The target is a DUF1737 domain-containing protein from Liquorilactobacillus.

Target sequence: MENIIFTLEFDSDQSNETTNEYLAKGWQLLHVGQKSYIDSSGNLLCNTSYVIGATQQVYDAWKKEQLQLRQTALRVKDFVISNDNGNF

Starting nanobody: QVQLQESGGGLVQAGGSLRLSCTTSGFTSSIIILSWFRQAPGEEREFVGAIGKSNGRTDYADSVKGRFTISRDNAKNTFYLQMNSLKTEDTAVYYCAAIALLGSRLTFPNLILYWGQGTQVTVSS

Co-folded model of the target and the binder:
């Protein structure tokens, strides 16, 4: 196993597309699973969940890019993609 | 996937004007910001300017303010860099870039950056 030092999980409707973008940038697919939850109307919903991992080099490049992208967003006052956790 | 293709580069005299175009294709609904960067030989890629796709707000690097303008034509999936009063220090490969927001929320923002191939702009004195 390569030295994975950081992971991300995608579990939305577009998770396959997002996973493919990250794989193309050197991330590794670690796990594919299913997550289920109950919505406010009581419906059972299920999504595919993808866990990807990065080596130190892949992570460093990604983090540098993420910081640059957030700076660009702030320049055009797009606060939806702020680097604050949990906020849009 | 999102693909970007620049055009409009070339040789131009100092003081002249040039308009670059960037056509986007693929999964363009995910794009939230369109941006221009440039890179001179031996230097790091430098921010030139950006436009928010939904809010239309722009910002520019100080070195180009008042001379460069970014605009968009959403019907053609194309955005532009109008460069006026060009200087020899504007010589660079110009890249268009798209920032997309894909997938669900995470602890860290889930942003994907797409690059075009670049177009050479050469400003002669």
């Amino acid at each position: 196993m390569e030295n994975i030092i950081f992971t991300l999980e995608f579990d939305s409707d577009q998770s396959n597309e997002t996973t493919n973008e990250y794989l193309a940038k050197g991330w590794q697919l670690l796990h594919v699973g299913q997550k289920s939850y109950i919505d406010s109307s009581g419906n059972l919903l299920c999504n595919t969940s993808y866990v990807i991992g990065a080596t130190q080099q892949v992570y460093d490049a990604w983090k540098k890019e993420q910081l640059q992208l957030r700076q660009t967003a702030l320049r055009v006052k797009d606060f939806v993609i702020s680097n604050d956790n949990g906020n849009f | 996937q999102v693909q970007l293709q620049e055009s409009g580069g070339g040789l131009v005299q100092a003081g002249g004007s040039l308009r670059l175009s960037c056509t986007t294709s693929g999964f363009t609904s995910s794009i939230i910001i369109l941006s221009w960067f440039r890179q001179a030989p031996g230097e790091e890629r430098e921010f030139v300017g950006a436009i928010g796709k939904s809010n239309g707000r722009t910002d520019y690097a100080d070195s180009v303010k008042g001379r460069f303008t970014i605009s968009r034509d959403n019907a053609k999936n194309t955005f532009y860099l109008q460069m006026n009063s060009l200087k020899t220090e504007d010589t660079a490969v110009y890249y268009c870039a798209a920032i997309a927001l894909l997938g669900s929320r995470l602890t860290f923002p889930n942003l994907i950056l797409y690059w075009g191939q670049g177009t050479q702009v050469t400003v002669s004195s």

All structures and binding outcomes here are computed, not measured.

The D59->Q/I112->L variant (numbered sequentially along the chain) is predicted to bind more weakly than the starting design, which remains the running best. In CDR2, D59 forms a salt bridge with target R75, while I112 in CDR3 lies against target Y22. The variant cannot be placed reliably on the target. Glutamine lacks the charge that pairs with arginine, a plausible cost, but either mutation could be responsible.

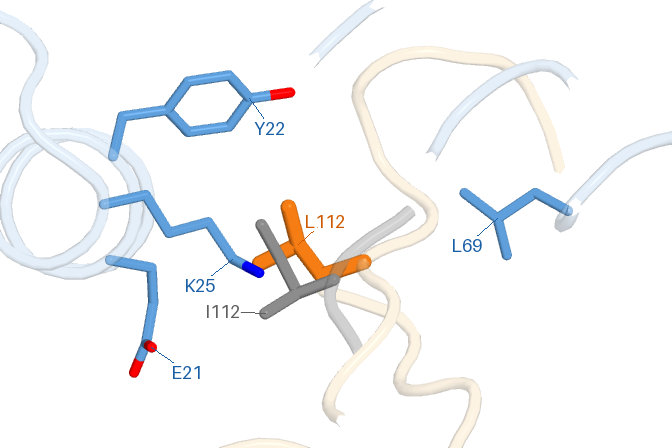
Binder I112->L, with the old side chain in gray, the new one in orange, and target E21, Y22, K25 and L69 in blue. Here and below, any dashes link polar atoms that lie close in one sampled model; the discussion ignores those that don't recur across predictions.

For I99->Y/S104->R, predicted affinity goes down. Within CDR3, I99 rests on L69 and T72 of a target helix, and S104 only grazes target D11. Both replacements are much larger and may be hard to accommodate, though there is no dependable model of the complex to confirm this.

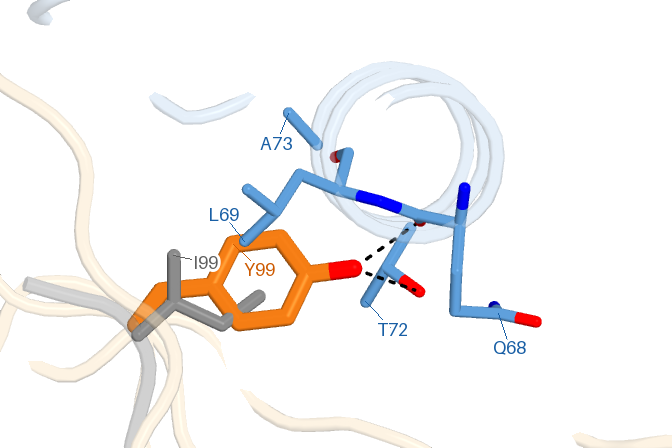
Binder I99->Y beside target Q68, L69, T72 and A73.

If I33->L is made, modelled binding is likely to suffer. This CDR1 isoleucine sits against T72, A73 and V76 on the same target helix, and with leucine the binding mode becomes uncertain. The two are equal in size and similarly hydrophobic, which suggests that it matters where the side chain branches.

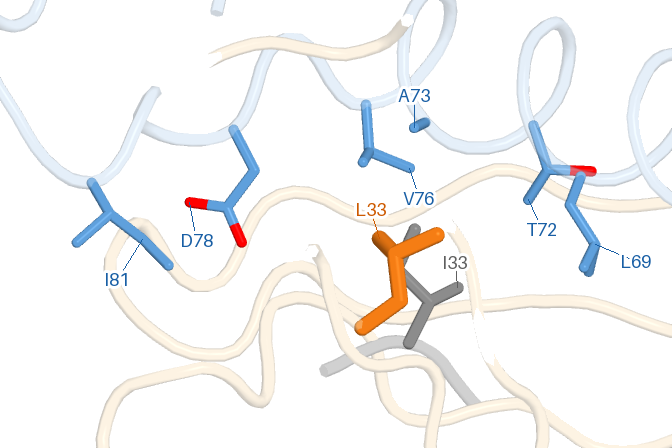
Binder I33->L among target L69, T72, A73, V76, D78 and I81.

G52->V/Y114->N is predicted to be unfavorable for binding. G52 in CDR2 lies just within reach of target V76, and Y114 in CDR3 both leans on target E21 and hydrogen bonds to it. No convincing complex emerges. Valine may crowd a spot suited to glycine, or asparagine may be too short to replace the tyrosine.

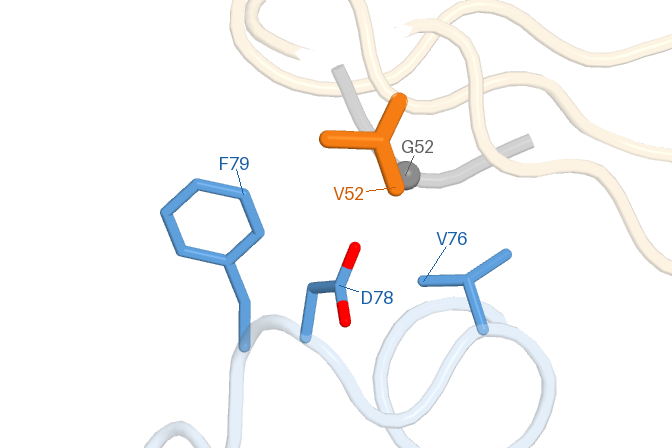
Binder G52->V near target V76, D78 and F79.

Modelling R105->H suggests poorer binding to the target. R105 in CDR3 makes only a glancing contact with target F88, yet with histidine the nanobody has no well-defined placement. The contacts do not explain this result.

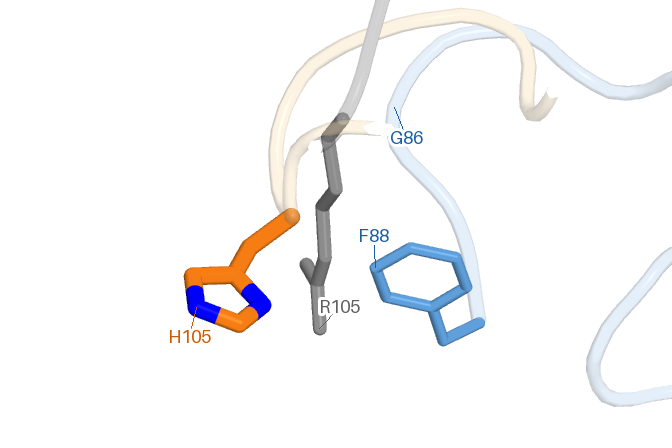
Binder R105->H near target G86 and F88, with the variant overlaid on the earlier design's pose.

Introduce L111->T and what you get is a decline in predicted binding. L111 in CDR3 nestles against target L69 and I81, and its backbone hydrogen bonds to target Q66. The variant's contacts are uncertain, but the shorter, more polar threonine would probably cover these hydrophobic residues less well.

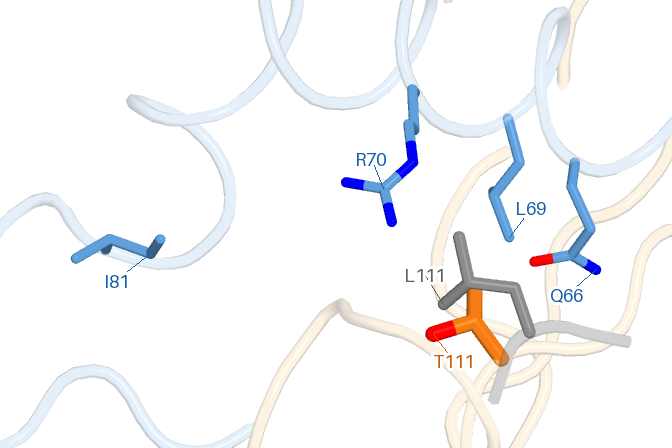
Binder L111->T with target Q66, L69, R70 and I81.

The F27->Y/P109->W variant is predicted to bind about as well as the running best. F27 in CDR1 touches target Q14, whereas Y27 has no steady partner. In CDR3, P109 lies on target R70, but the nanobody shifts so that W109 meets target L8 and F10 and hydrogen bonds through its backbone to target Y22. Binder S104 gains a hydrogen bond to target D13, while binder N110 loses its own to target Y22. Gains and losses may cancel, and neither mutation is kept.

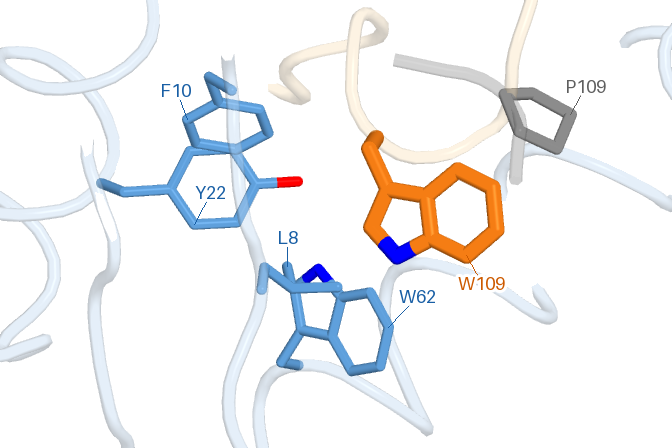
Binder P109->W with target L8, F10, Y22 and W62, the old binder overlaid on the new pose.

With F108->L/I112->R, computed affinity falls. These CDR3 residues each start against an aromatic ring, F108 on target W62 and I112 on target Y22. The variant yields no trustworthy arrangement. Removing a ring at one position or bringing charge into the nonpolar contact at the other could account for the loss.

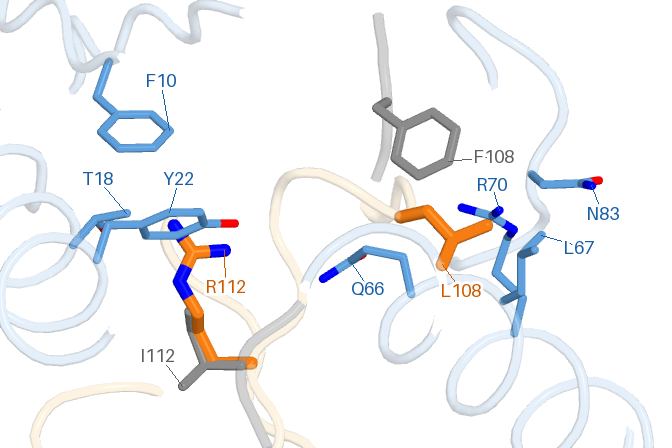
Binder F108->L/I112->R overlaid on the earlier design's pose, with target F10, T18, Y22, Q66, L67, R70 and N83.

If A50->H is made, binding is expected to be compromised. A50 in CDR2 only brushes target T72 and V76, and the histidine variant cannot be positioned with confidence. Light contact need not mean spare room, and a polar ring may not fit where a methyl group does.

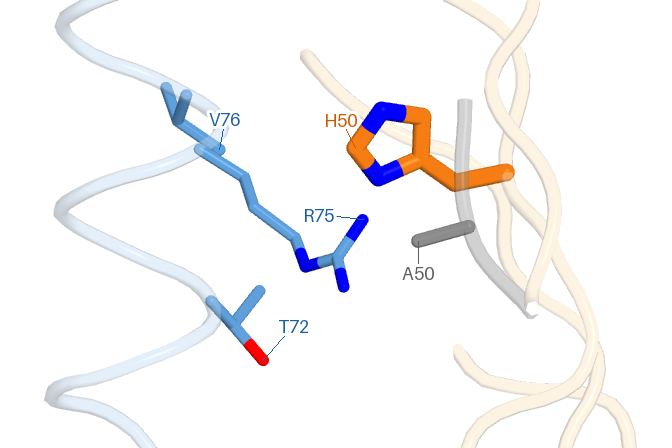
Binder A50->H facing target T72, R75 and V76.

L102->E/L111->W is unfavorable for modelled binding. In CDR3, L102 rests on target T18, and L111 on target L69 and I81. The new contacts cannot be read reliably. Glutamate puts a charge in place of a nonpolar side chain, and tryptophan adds rigid bulk, so either may be at fault. The starting design is still the running best.

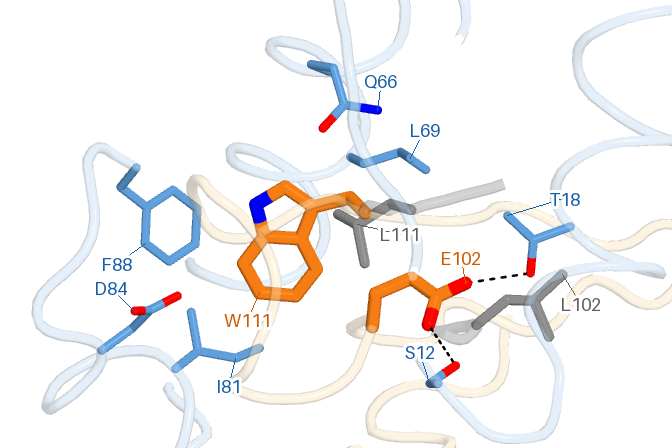
Binder L102->E/L111->W with target S12, T18, Q66, L69, I81, D84 and F88.

Modelling L101->A/P109->K suggests far better binding to the target. L101 in CDR3 has only marginal contact with target I81 and F88, and A101 makes none consistently. The nanobody repositions, and residue 109 leaves target R70. The lysine lies along target F10 and D84 and hydrogen bonds to target N85 and the backbone of E9, while its own backbone bonds to target Y22. A long nonpolar stem ending in a positively charged hydrogen bond donor seems well suited to this mix of aromatic surface and oxygen atoms.

Elsewhere, binder I32 and I33 pick up target F79, and the backbone of binder K53 bonds to target D78. Hydrogen bonds from binder N110 to target Y22 and from the binder L111 backbone to target Q66 are lost. The contacts point to lysine, but this variant cannot separate the two mutations. Both enter the running best.

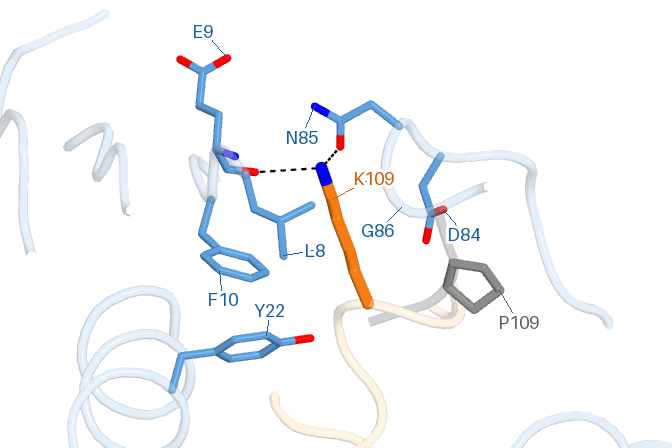
Binder P109->K with target L8, E9, F10, Y22, D84, N85 and G86.

Introduce L111->M and you get an improvement in predicted binding. Methionine touches the same target residues as leucine now does, L69 and F79, and its flexible, unbranched chain may let the surrounding interface settle. Binder A50, R105 and F108 gain packing against target V76, S82 and L74, respectively, although binder K53, S54 and N55 lose hydrogen bonds to target D78. M111 is carried forward with A101 and K109.

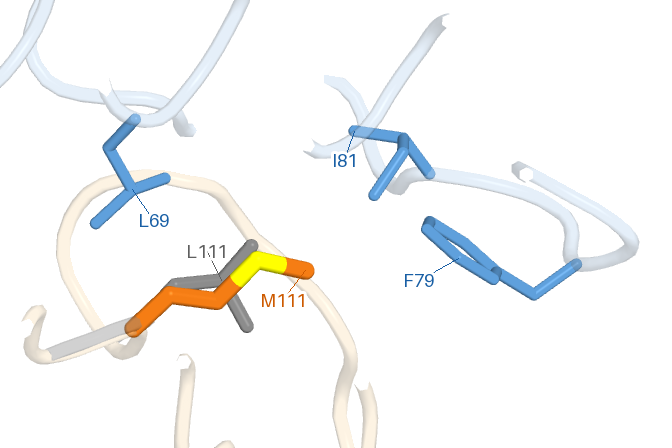
Binder L111->M beside target L69, F79 and I81.

The K109->P variant is predicted to be a far weaker binder than the running best. By now K109 has a salt bridge to target D84, packing against target F10 and D84 through G86, and hydrogen bonds to target E9 and Y22. Proline offers neither a charge nor a hydrogen bond donor, and restoring it leaves no clear binding mode. This single reversal shows that A101 and M111 do not sustain the predicted gain without the lysine.

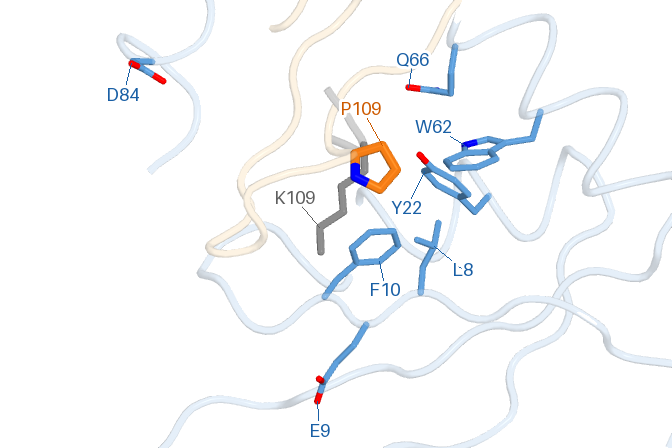
Binder K109->P with target L8, E9, F10, Y22, W62, Q66 and D84.

For I99->L, predicted affinity drops sharply. I99 spans target L69, T72 and A73, whereas leucine misses T72. Binder F108 also trades target L74 for L69. These changes look small for so large a loss, but as at binder position 33, the target helix appears sensitive to side-chain shape.

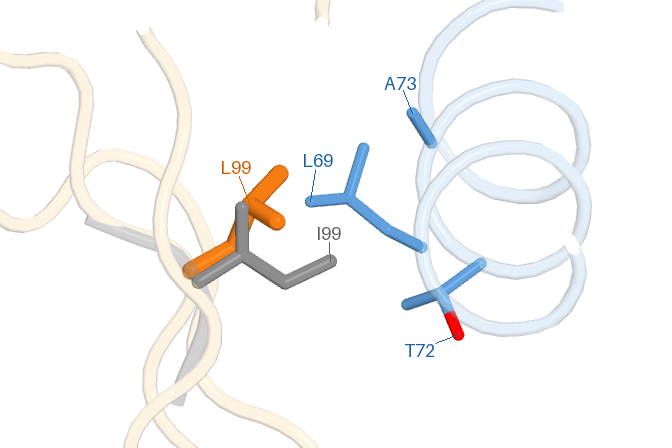
Binder I99->L against target L69, T72 and A73.

If I99->Y/L102->Y is made, binding is expected to be badly compromised. Y99 keeps target L69 and T72 and adds a hydrogen bond to T72, but loses A73. Residue 102 moves from target T18 to E17 and E21. Binder F108 gains target L69, yet binder A50 parts from target V76, and binder R105 and L106 lose their packing and backbone hydrogen bond, respectively, with target S82. The larger rings may displace neighbors at a cost that the new hydrogen bond cannot repay.

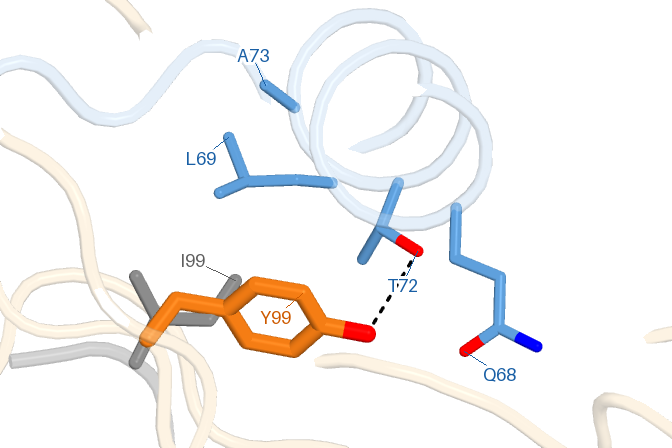
Binder I99->Y with target Q68, L69, T72 and A73.

F108->L/K109->P is strongly unfavorable for predicted binding. F108 sits among target R70, L74, I81 and N85, with backbone hydrogen bonds to target Q66 and N85. In the variant the nanobody shifts, L108 merely skims target N87, and P109 replaces the lysine's network with faint contacts to target F10, Y22 and N87. Binder M111 gains target F88, but binder F37, A50 and I99 lose target Q68, V76 and A73, respectively. Since K109->P alone is very costly, the share due to F108->L is unknown.

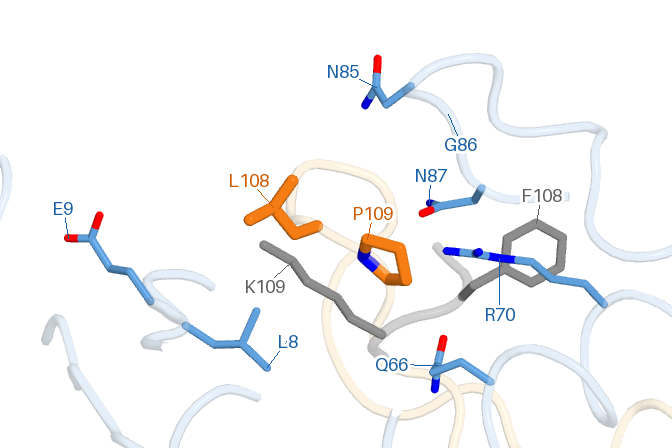
Binder F108->L/K109->P with target L8, E9, Q66, R70, N85, G86 and N87.

Modelling D59->E/L113->R suggests much poorer binding to the target. D59 holds its salt bridge to target R75, and L113 in CDR3 lies on target E65 and L69. The variant gives no reliable complex. Glutamate keeps the charge but may misalign the bridge, while arginine may suit target L69 poorly despite the nearby acid. The two effects cannot be separated.

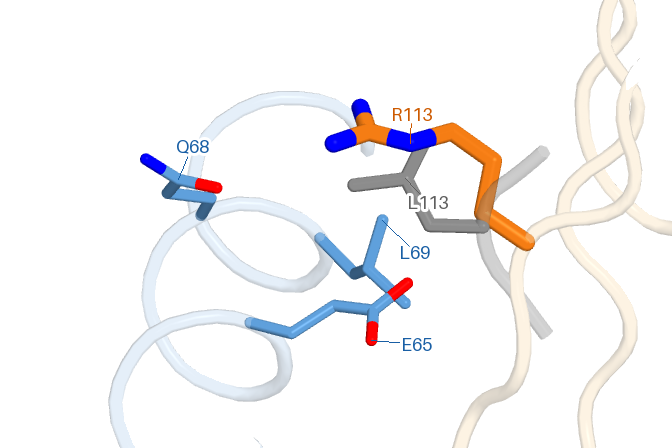
Binder L113->R near target E65, Q68 and L69.

The best design overall carries L101->A/P109->K/L111->M and is predicted to bind far better than the start.

Final sequence: QVQLQESGGGLVQAGGSLRLSCTTSGFTSSIIILSWFRQAPGEEREFVGAIGKSNGRTDYADSVKGRFTISRDNAKNTFYLQMNSLKTEDTAVYYCAAIAALGSRLTFKNMILYWGQGTQVTVSS

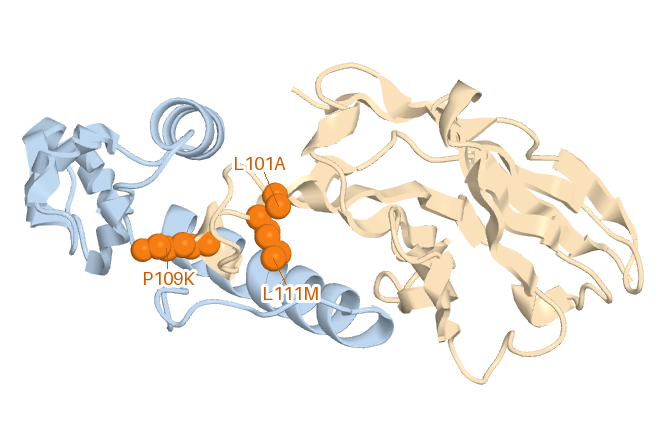
The whole final complex, with the target in pale blue, the binder in pale orange, and the side chains that differ from the start as orange spheres.

The predictions favor a binder that fits hydrophobic side chains closely to the target helix from L69 to V76 and to F79 beyond it. On the binder, that means isoleucine over leucine at 33 and 99, methionine at 111, and a small alanine at 50. They also strongly favor lysine at 109, reaching between target E9 and F10 and the loop around D84. Binder D59, F108, I112, L113 and Y114 supply a salt bridge and aromatic or aliphatic packing that seem worth keeping, although each is changed only alongside another mutation.

The predictions disfavor a return to proline at binder position 109, threonine at 111, and histidine at 50 or 105. Less certainly, because the evidence comes from paired mutations, they argue against bulky rings at 99 and 111 and against charges at 102, 112 and 113.